Nanobody mutations against a plant proteinase inhibitor

The target is a proteinase inhibitor from a flowering plant (Mesangiospermae).

Target sequence: MGDECQGKNSWPELVGFDGQTAAARIESENPNVNAIVVQEGFNVTTDYRCDRVWVWVSKAGKVTETPIIG

Starting nanobody, numbered sequentially along the chain: EVQLVESGGGLVQPGGSLRLSCAASGFTSSIYVTAWFRQAPGKEREGVSGIDTGHGILYYADSVKGRFTISSDNAKNTVYLQMNSLRPEDTAVYYCARDDSTEYRGVLESDMDYWGKGTLVTVSS

The two are predicted to dock like this:
């Protein structure tokens, strides 16, 4: 069971933030993840990864849903 | 000098196919995000597809998923967009754009550092 995702895994407080700012804070608060900004309307992979946080943003670059590990 | 040049646009009938190319020159990094955006007359520019070589991720808009395929050829510094089963609503000017920063974050239109001049795709009978 040592393979579960490490550290903070959800950032509901970042909804509405600038995507770049949110991604930087996520990586600061959990150094085990890459936070990847993606504009809404795109499809991404359906796999699950402990080292990745999707940061979904509007066209204006504001976070539109809670970033979580996956 | 840094340059992105799109090619491959043209007139095609519904159901047809086109392959767009985005040739990059003057760039030295093999780690980047390249994406295709399109803009039809009177409409906002929208994202179509993207490729992130650093994270190994391909991106597709819902409206093109299953019909369009993005790929890259690093030896030629070129990103391709294969467009199959084209529809009249795919008519637009297609732009390639690239985020080449050392701290790039993924696919977001406002983060793109470089833009091509566009190539016109017209899907009509």
């Amino acid at each position: 069971m040592g393979d579960e995702c490490q550290g903070k895994n959800s950032w509901p407080e970042l909804v509405g933030f600038d995507g770049q700012t949110a991604a930087a804070r996520i990586e600061s608060e959990n150094p085990n993840v890459n936070a990847i900004v993606v504009q809404e309307g795109f499809n991404v992979t359906t796999d699950y990864r402990c080292d990745r946080v999707w940061v979904w943003v509007s066209k204006a670059g504001k976070v539109t849903e809670t970033p979580i590990i996956g | 000098e840094v340059q992105l040049v799109e090619s491959g646009g043209g007139l095609v009938q519904p159901g047809g196919s086109l392959r767009l190319s985005c040739a990059a020159s003057g760039f030295t990094s093999s780690i980047y995000v390249t994406a295709w955006f399109r803009q039809a007359p009177g409409k906002e520019r929208e994202g179509v597809s993207g490729i992130d070589t650093g994270h190994g991720i391909l991106y597709y808009a819902d409206s093109v998923k299953g019909r369009f395929t993005i790929s890259s050829d690093n030896a030629k510094n070129t990103v391709y967009l294969q467009m199959n089963s084209l529809r009249p609503e795919d008519t637009a000017v297609y732009y390639c754009a690239r985020d080449d920063s050392t701290e790039y974050r993924g696919v977001l239109e406002s983060d793109m550092d470089y833009w091509g001049k566009g190539t016109l795709v017209t899907v009509s009978s």

Every structure and binding effect described here is a computed prediction, not a measurement.

Problem. Might the G50D, L108I variant be expected to bind the target more poorly than the starting nanobody?

Solution. Yes, far poorer binding is expected, and no reliable pose emerges. The nanobody's L108, in CDR3, rests on target Q39, V57 and G61, while its G50, in CDR2, makes no lasting contact. Isoleucine branches closer to the backbone and aspartate adds bulk and charge, so either could be responsible.

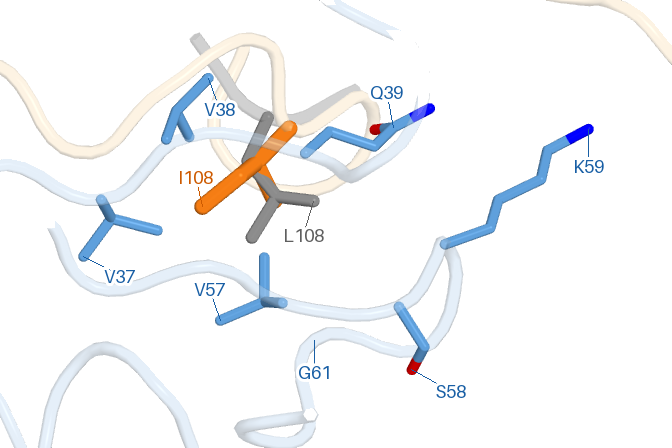
L108I, laid onto the parent's pose near target Q39, V57 and G61, with the old side chain gray, the new one orange and target residues blue. In every panel, a dashed line is a polar contact in that particular model; the text follows the consensus of the predictions, so the two can differ.

Problem. Does I57Y tend to improve or spoil predicted binding?

Solution. It tends to improve it. Isoleucine at this CDR2 position lies against target I36 and W54. Tyrosine keeps both, reaches target T45 and R52, and hydrogen-bonds to R52; a long ring with a polar tip seems to suit this partly greasy, partly polar patch. In CDR3, Y104 settles on the target's helix, although V107 loses its backbone bond to target V37. This variant becomes the parent sequence.

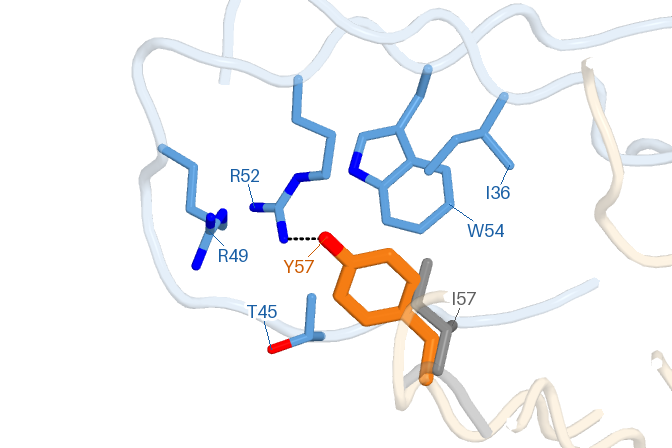
I57Y beside target I36, T45, R52 and W54.

Problem. Consider Y57D with L108R. Does the pair raise, lower or preserve predicted binding?

Solution. It lowers it sharply, leaving no dependable pose. Aspartate lacks the ring that covers target I36 and W54, and arginine brings charge to a position beside hydrophobic target V57. Both are plausible causes.

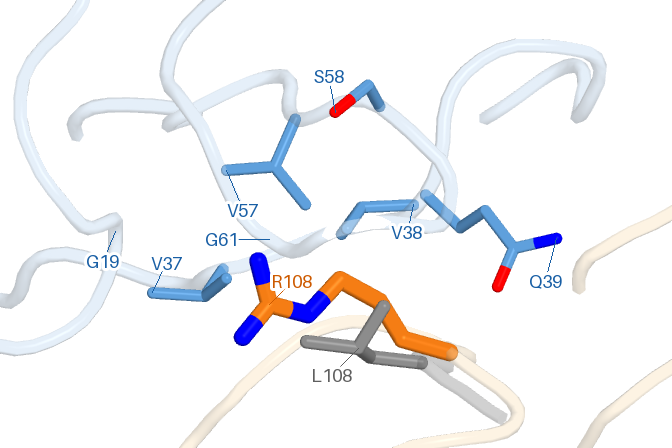
L108R, laid onto the parent's pose near target Q39 and V57.

Problem. Is it correct to say that V107A is predicted to outperform the parent sequence?

Solution. Incorrect; it underperforms badly, and the model cannot place it with confidence. The nanobody's V107 leans on target F42 and pairs its backbone with target Q39. Alanine could make the same backbone bond, so valine's branched side chain probably matters, both covering the ring and favoring an extended backbone.

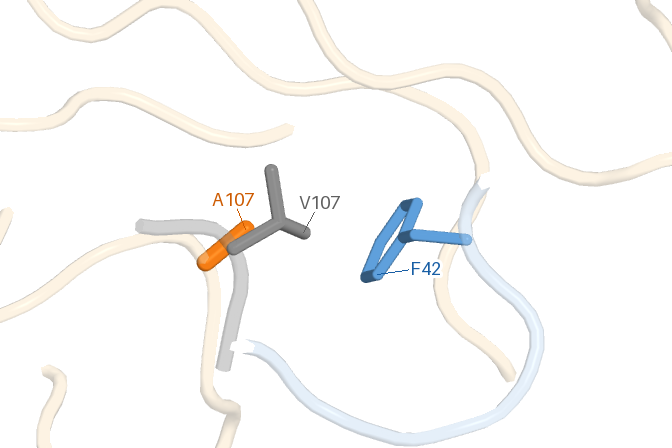
V107A beside target F42.

Problem. Can the L58G, G106M variant out-bind the parent sequence in the model?

Solution. No, it falls far short, with no convincing pose. The nanobody's L58 only grazes target N43 and V44, but its G106 forms a backbone hydrogen bond with target V37. Methionine may crowd that close approach, or a glycine at 58 may loosen CDR2.

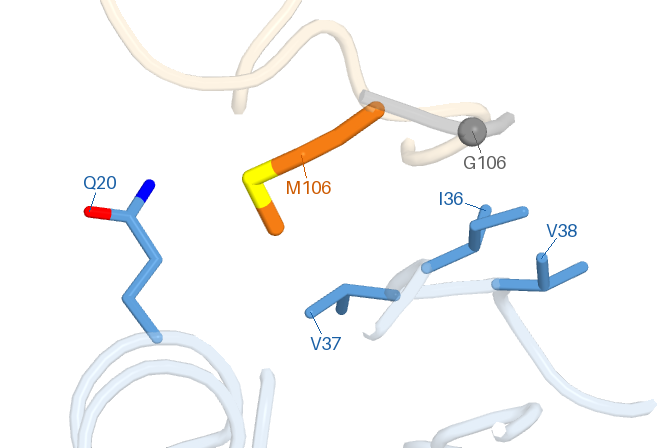
G106M, laid onto the parent's pose near target I36, V37 and V38.

Problem. Might the Y57I, Y104G variant be expected to bind more poorly?

Solution. Yes, poorer binding is expected. Isoleucine retains only target W54, giving up I36, T45 and R52. Glycine abandons tyrosine's contacts with target A23, A24, E27 and A35 and its backbone bond to V37, though the nanobody's V107 and L108 now engage V37. Undoing I57Y probably explains some of the decline.

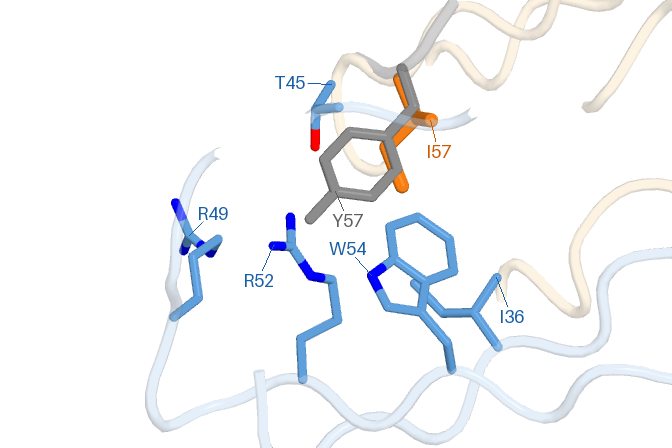
Y57I beside target I36, T45, R52 and W54.

Problem. Do Y57F and G106N together tend to improve or spoil predicted binding?

Solution. They spoil it severely, and no trustworthy pose remains. Phenylalanine lacks the hydroxyl available for bonding to target R52, while asparagine adds a side chain where the nanobody's backbone meets target V37. Their effects cannot be separated.

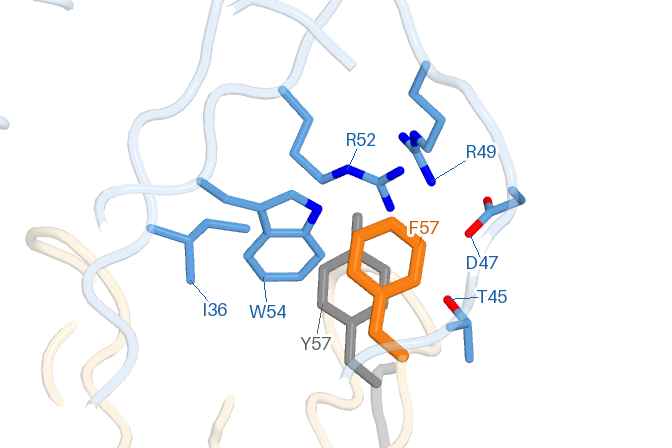
Y57F beside target I36, R52 and W54.

Problem. Consider Y57I with D99K. Is predicted binding raised, lowered or preserved?

Solution. It is lowered. Isoleucine again touches only target W54, and the backbone bond to target V37 passes from the nanobody's Y104 to its V107. CDR3 position 99 makes no steady contact with either charge, so the missing tyrosine is the likelier cause.

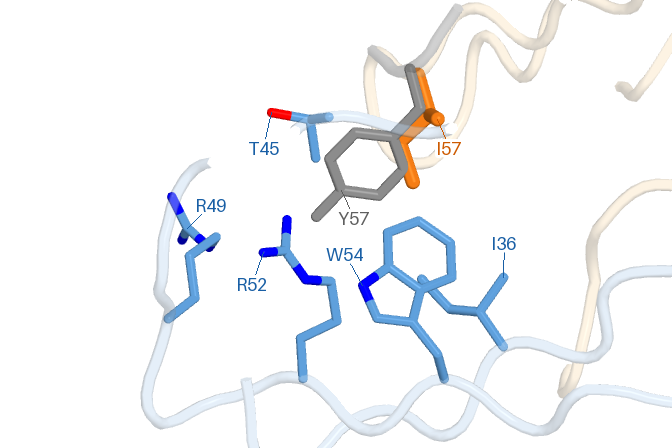
Y57I with target I36, T45, R52 and W54.

Problem. Is it correct to say that the L108V, E109W variant should outperform the parent sequence?

Solution. Incorrect; it should underperform. Valine keeps target V57 but trades Q39 for V37 and V38. Tryptophan preserves position 109's backbone bond to target Q39 and lies against target K59, yet removes a negative charge near that lysine. The nanobody also loses hydrogen bonds from R45 to target K59 and from Y104 to target V37, which may outweigh the new packing.

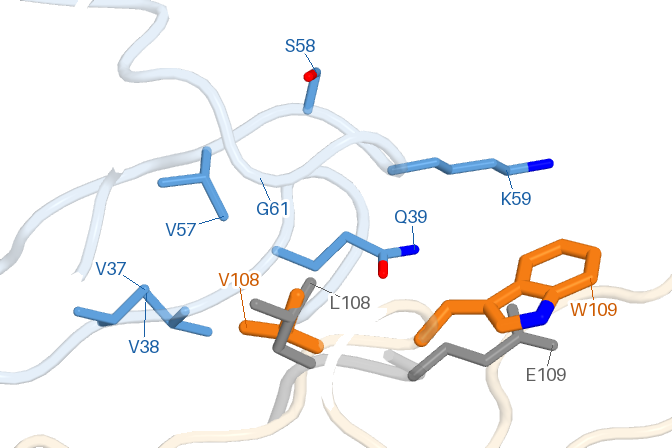
L108V and E109W near target V37, Q39, V57 and K59.

Problem. Can Y57L out-bind the parent sequence in the model?

Solution. No, it falls short. Leucine holds target W54 but loses I36, T45 and the hydrogen bond to R52. This lone mutation suggests that hydrophobicity is not enough here, and that tyrosine's reach and polar tip are useful.

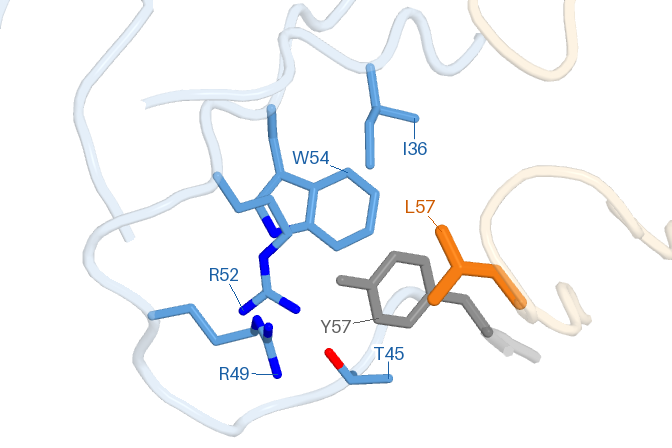
Y57L beside target I36, T45, R52 and W54.

Problem. Might the Y104R, L108F variant be expected to bind more poorly?

Solution. No; binding should be similar. Arginine keeps tyrosine's contacts along the target's helix and adds a salt bridge to E27. Phenylalanine extends leucine's footprint from target Q39 and V57 to V37, K59 and G61. The contacts do not explain why this brings no gain, and the parent sequence stays.

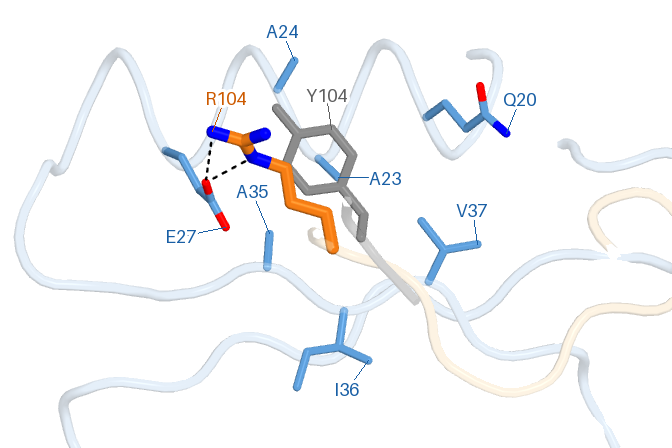
Y104R beside target A23, A24 and E27.

Problem. Do Y104L and D111Y together tend to improve or spoil predicted binding?

Solution. They tend to improve it. Leucine leaves the target's helix, while CDR3 position 111 exchanges a hydrogen bond to target Q20 for a ring against hydrophobic target V37. The nanobody's R105 now rests on target Q20, and both R105 and V107 gain backbone bonds to target V37, though Y57 loses its bond to target R52. A better seated CDR3 may explain the gain. Both mutations enter the parent sequence.

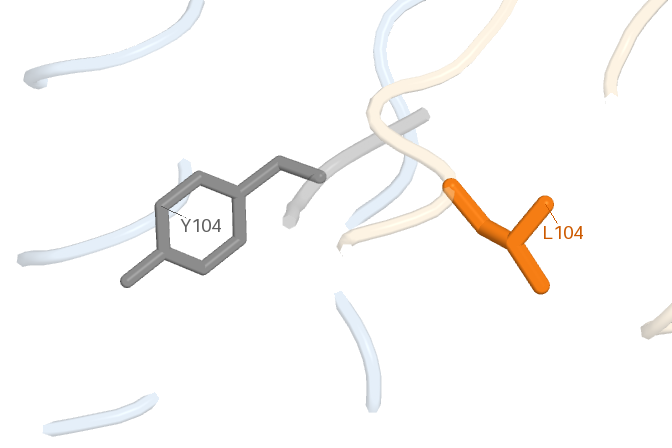
Y104L, with the old binder laid onto the new pose and no target residue close enough to draw.

Problem. Consider R105F with E109R. Does the pair raise, lower or preserve predicted binding?

Solution. It lowers it drastically, and the pose becomes uncertain. Phenylalanine replaces the arginine lying on polar target Q20. The nanobody's E109 forms a salt bridge with target K59, so arginine there could turn attraction into repulsion, though the pair leaves this unproven.

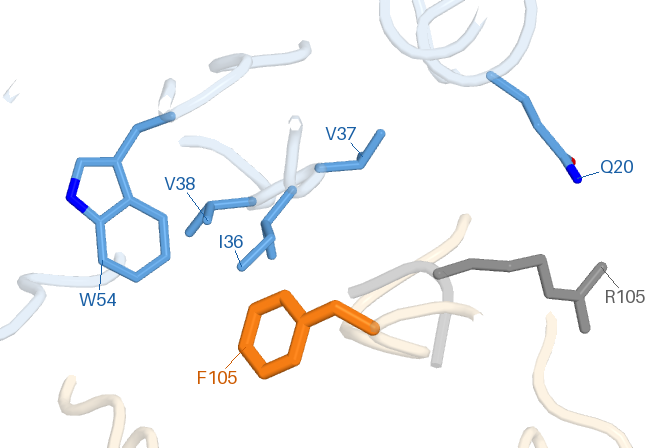
R105F, laid onto the parent's pose near target Q20 and V37.

Problem. Is it correct to say that the Y59L, E109Q variant is predicted to outperform the parent sequence?

Solution. Incorrect; it does much worse and finds no credible pose. The nanobody's Y59, in CDR2, spans a hydrophobic patch of target V38, F42, V44 and W54, which leucine may cover less well. Glutamine also forfeits the salt bridge to target K59.

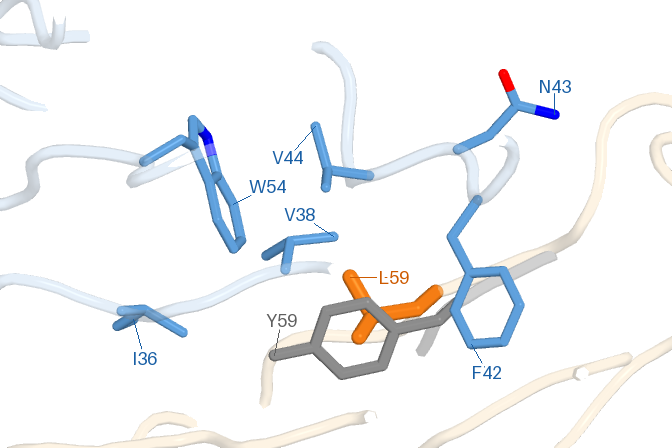
Y59L beside target V38, F42, V44 and W54.

Problem. Can the L108A, S110A variant out-bind the parent sequence in the model?

Solution. Yes, it can. Alanine at 108 only brushes the target surface that leucine covered, while position 110, previously without steady contact, meets target A60. The nanobody's E109 gains packing and a further hydrogen bond with target Q39, and Y57 regains its bond to target R52. Framework E44 loses its salt bridge to target K59, and K65 leaves target N43. Smaller side chains may let CDR3 settle closer. Both alanines join the parent sequence.

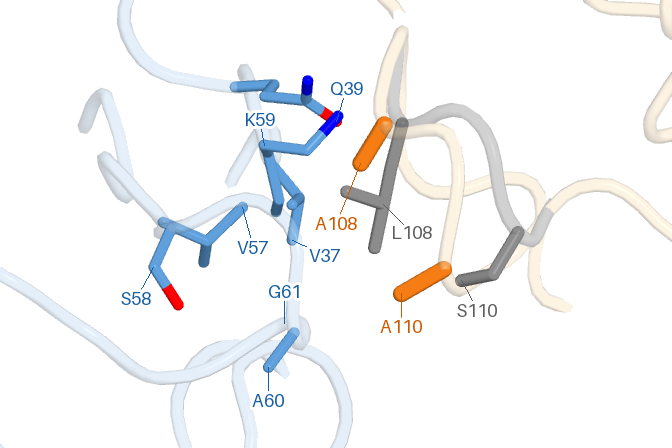
L108A and S110A near target Q39, V57 and A60.

Problem. Might the G106R, V107F variant be expected to bind more poorly?

Solution. Yes, much poorer binding is expected. Arginine presses on target V37, which glycine only skimmed, and phenylalanine keeps valine's backbone bonds and contact with target F42. Those framework contacts return, but the nanobody's H55 leaves target I36, R105 leaves target Q20, and E109 loses a hydrogen bond to target Q39. The added bulk may shift the whole binder.

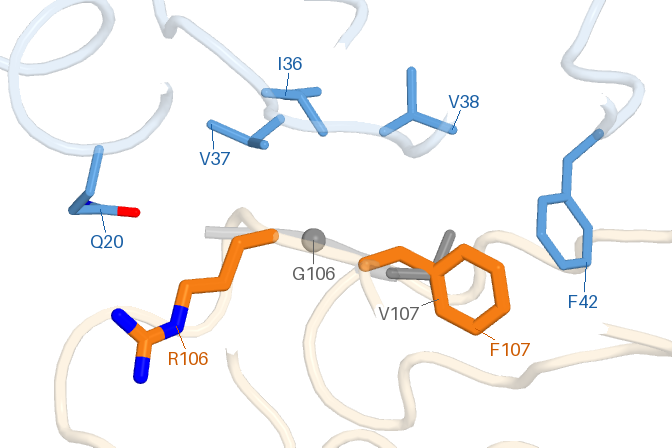
G106R and V107F near target V37 and F42.

Problem. Do R105Y and G106P together tend to improve or spoil predicted binding?

Solution. They seem to do neither. Tyrosine gives up arginine's salt bridge to target E27, its backbone bond to V37 and its packing on Q20 and A23. Perhaps in compensation, the nanobody's L104 takes over Q20 and A23, and compact proline nestles against target V37. The parent sequence is unchanged.

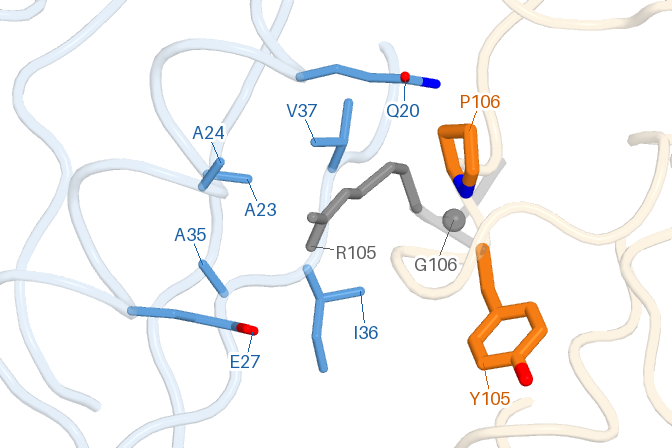
R105Y and G106P near target Q20, A23, E27 and V37.

Problem. Consider Y57F with Y59R. Is predicted binding raised, lowered or preserved?

Solution. It is greatly lowered. Phenylalanine keeps only target I36, losing T45, W54 and the R52 bond. Arginine loses target V38 and brings charge to the hydrophobic surface of F42, V44 and W54. The nanobody's E109 also loses contacts with target Q39 and K59, suggesting that the disturbance spreads beyond CDR2.

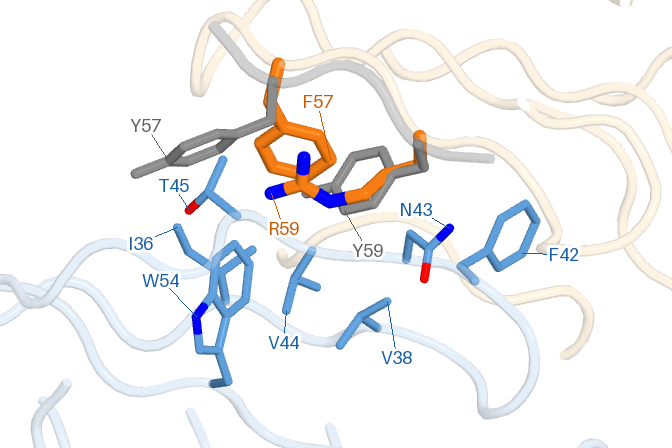
Y57F and Y59R near target I36, V38, F42 and W54.

Problem. Is it correct to say that the Y59K, Y111W variant should outperform the parent sequence?

Solution. Incorrect; it should do far worse. Lysine loses target V44 and puts charge on the same greasy patch. Tryptophan keeps tyrosine's packing and adds target V57, but loses the hydrogen bonds to target D18 and to the backbone of G19, Q20 and G61. Either loss could account for the decline.

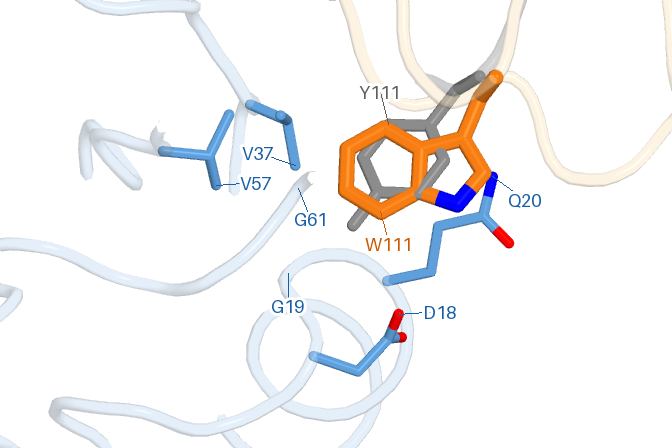
Y111W beside target D18, G19, Q20, V37 and G61.

The best design carries I57Y, Y104L, L108A, S110A and D111Y. It has a confidently modelled interface and is predicted to bind far better than the starting nanobody.

Final sequence: EVQLVESGGGLVQPGGSLRLSCAASGFTSSIYVTAWFRQAPGKEREGVSGIDTGHGYLYYADSVKGRFTISSDNAKNTVYLQMNSLRPEDTAVYYCARDDSTELRGVAEAYMDYWGKGTLVTVSS

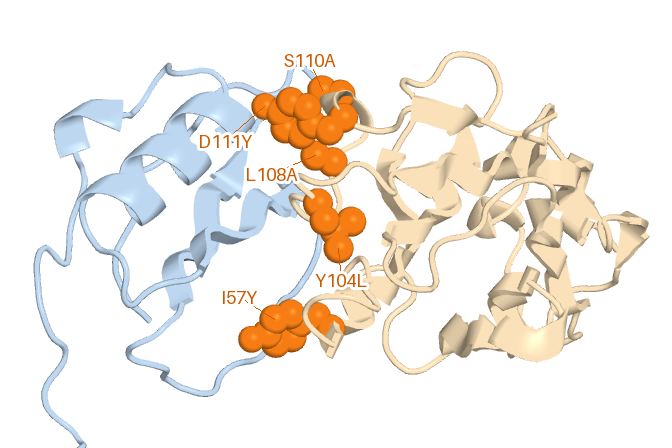
The final complex, with the target pale blue, the nanobody pale orange and the mutated side chains as orange spheres.

The predictions favor a binder whose CDR3 backbone pairs with the target strand at V37 and Q39, with valine at 107 against target F42 and a compact glycine or proline at 106. In CDR2 they favor tyrosine at 57, reaching from target I36 and W54 to R52, and tyrosine at 59, over target V38, F42 and V44. Framework Y60 and D62 hold target N43 throughout the accepted changes. Evidence from paired mutations supports glutamate at 109 beside target K59, tyrosine at 111 near target D18 and Q20, and alanines at 108 and 110, while positions 104 and 105 appear more forgiving.

The predictions argue against aliphatic side chains at 57 and shrinking 107. Less certainly, they also discourage long side chains at 106, positive charge at 59 and removing the negative charge at 109.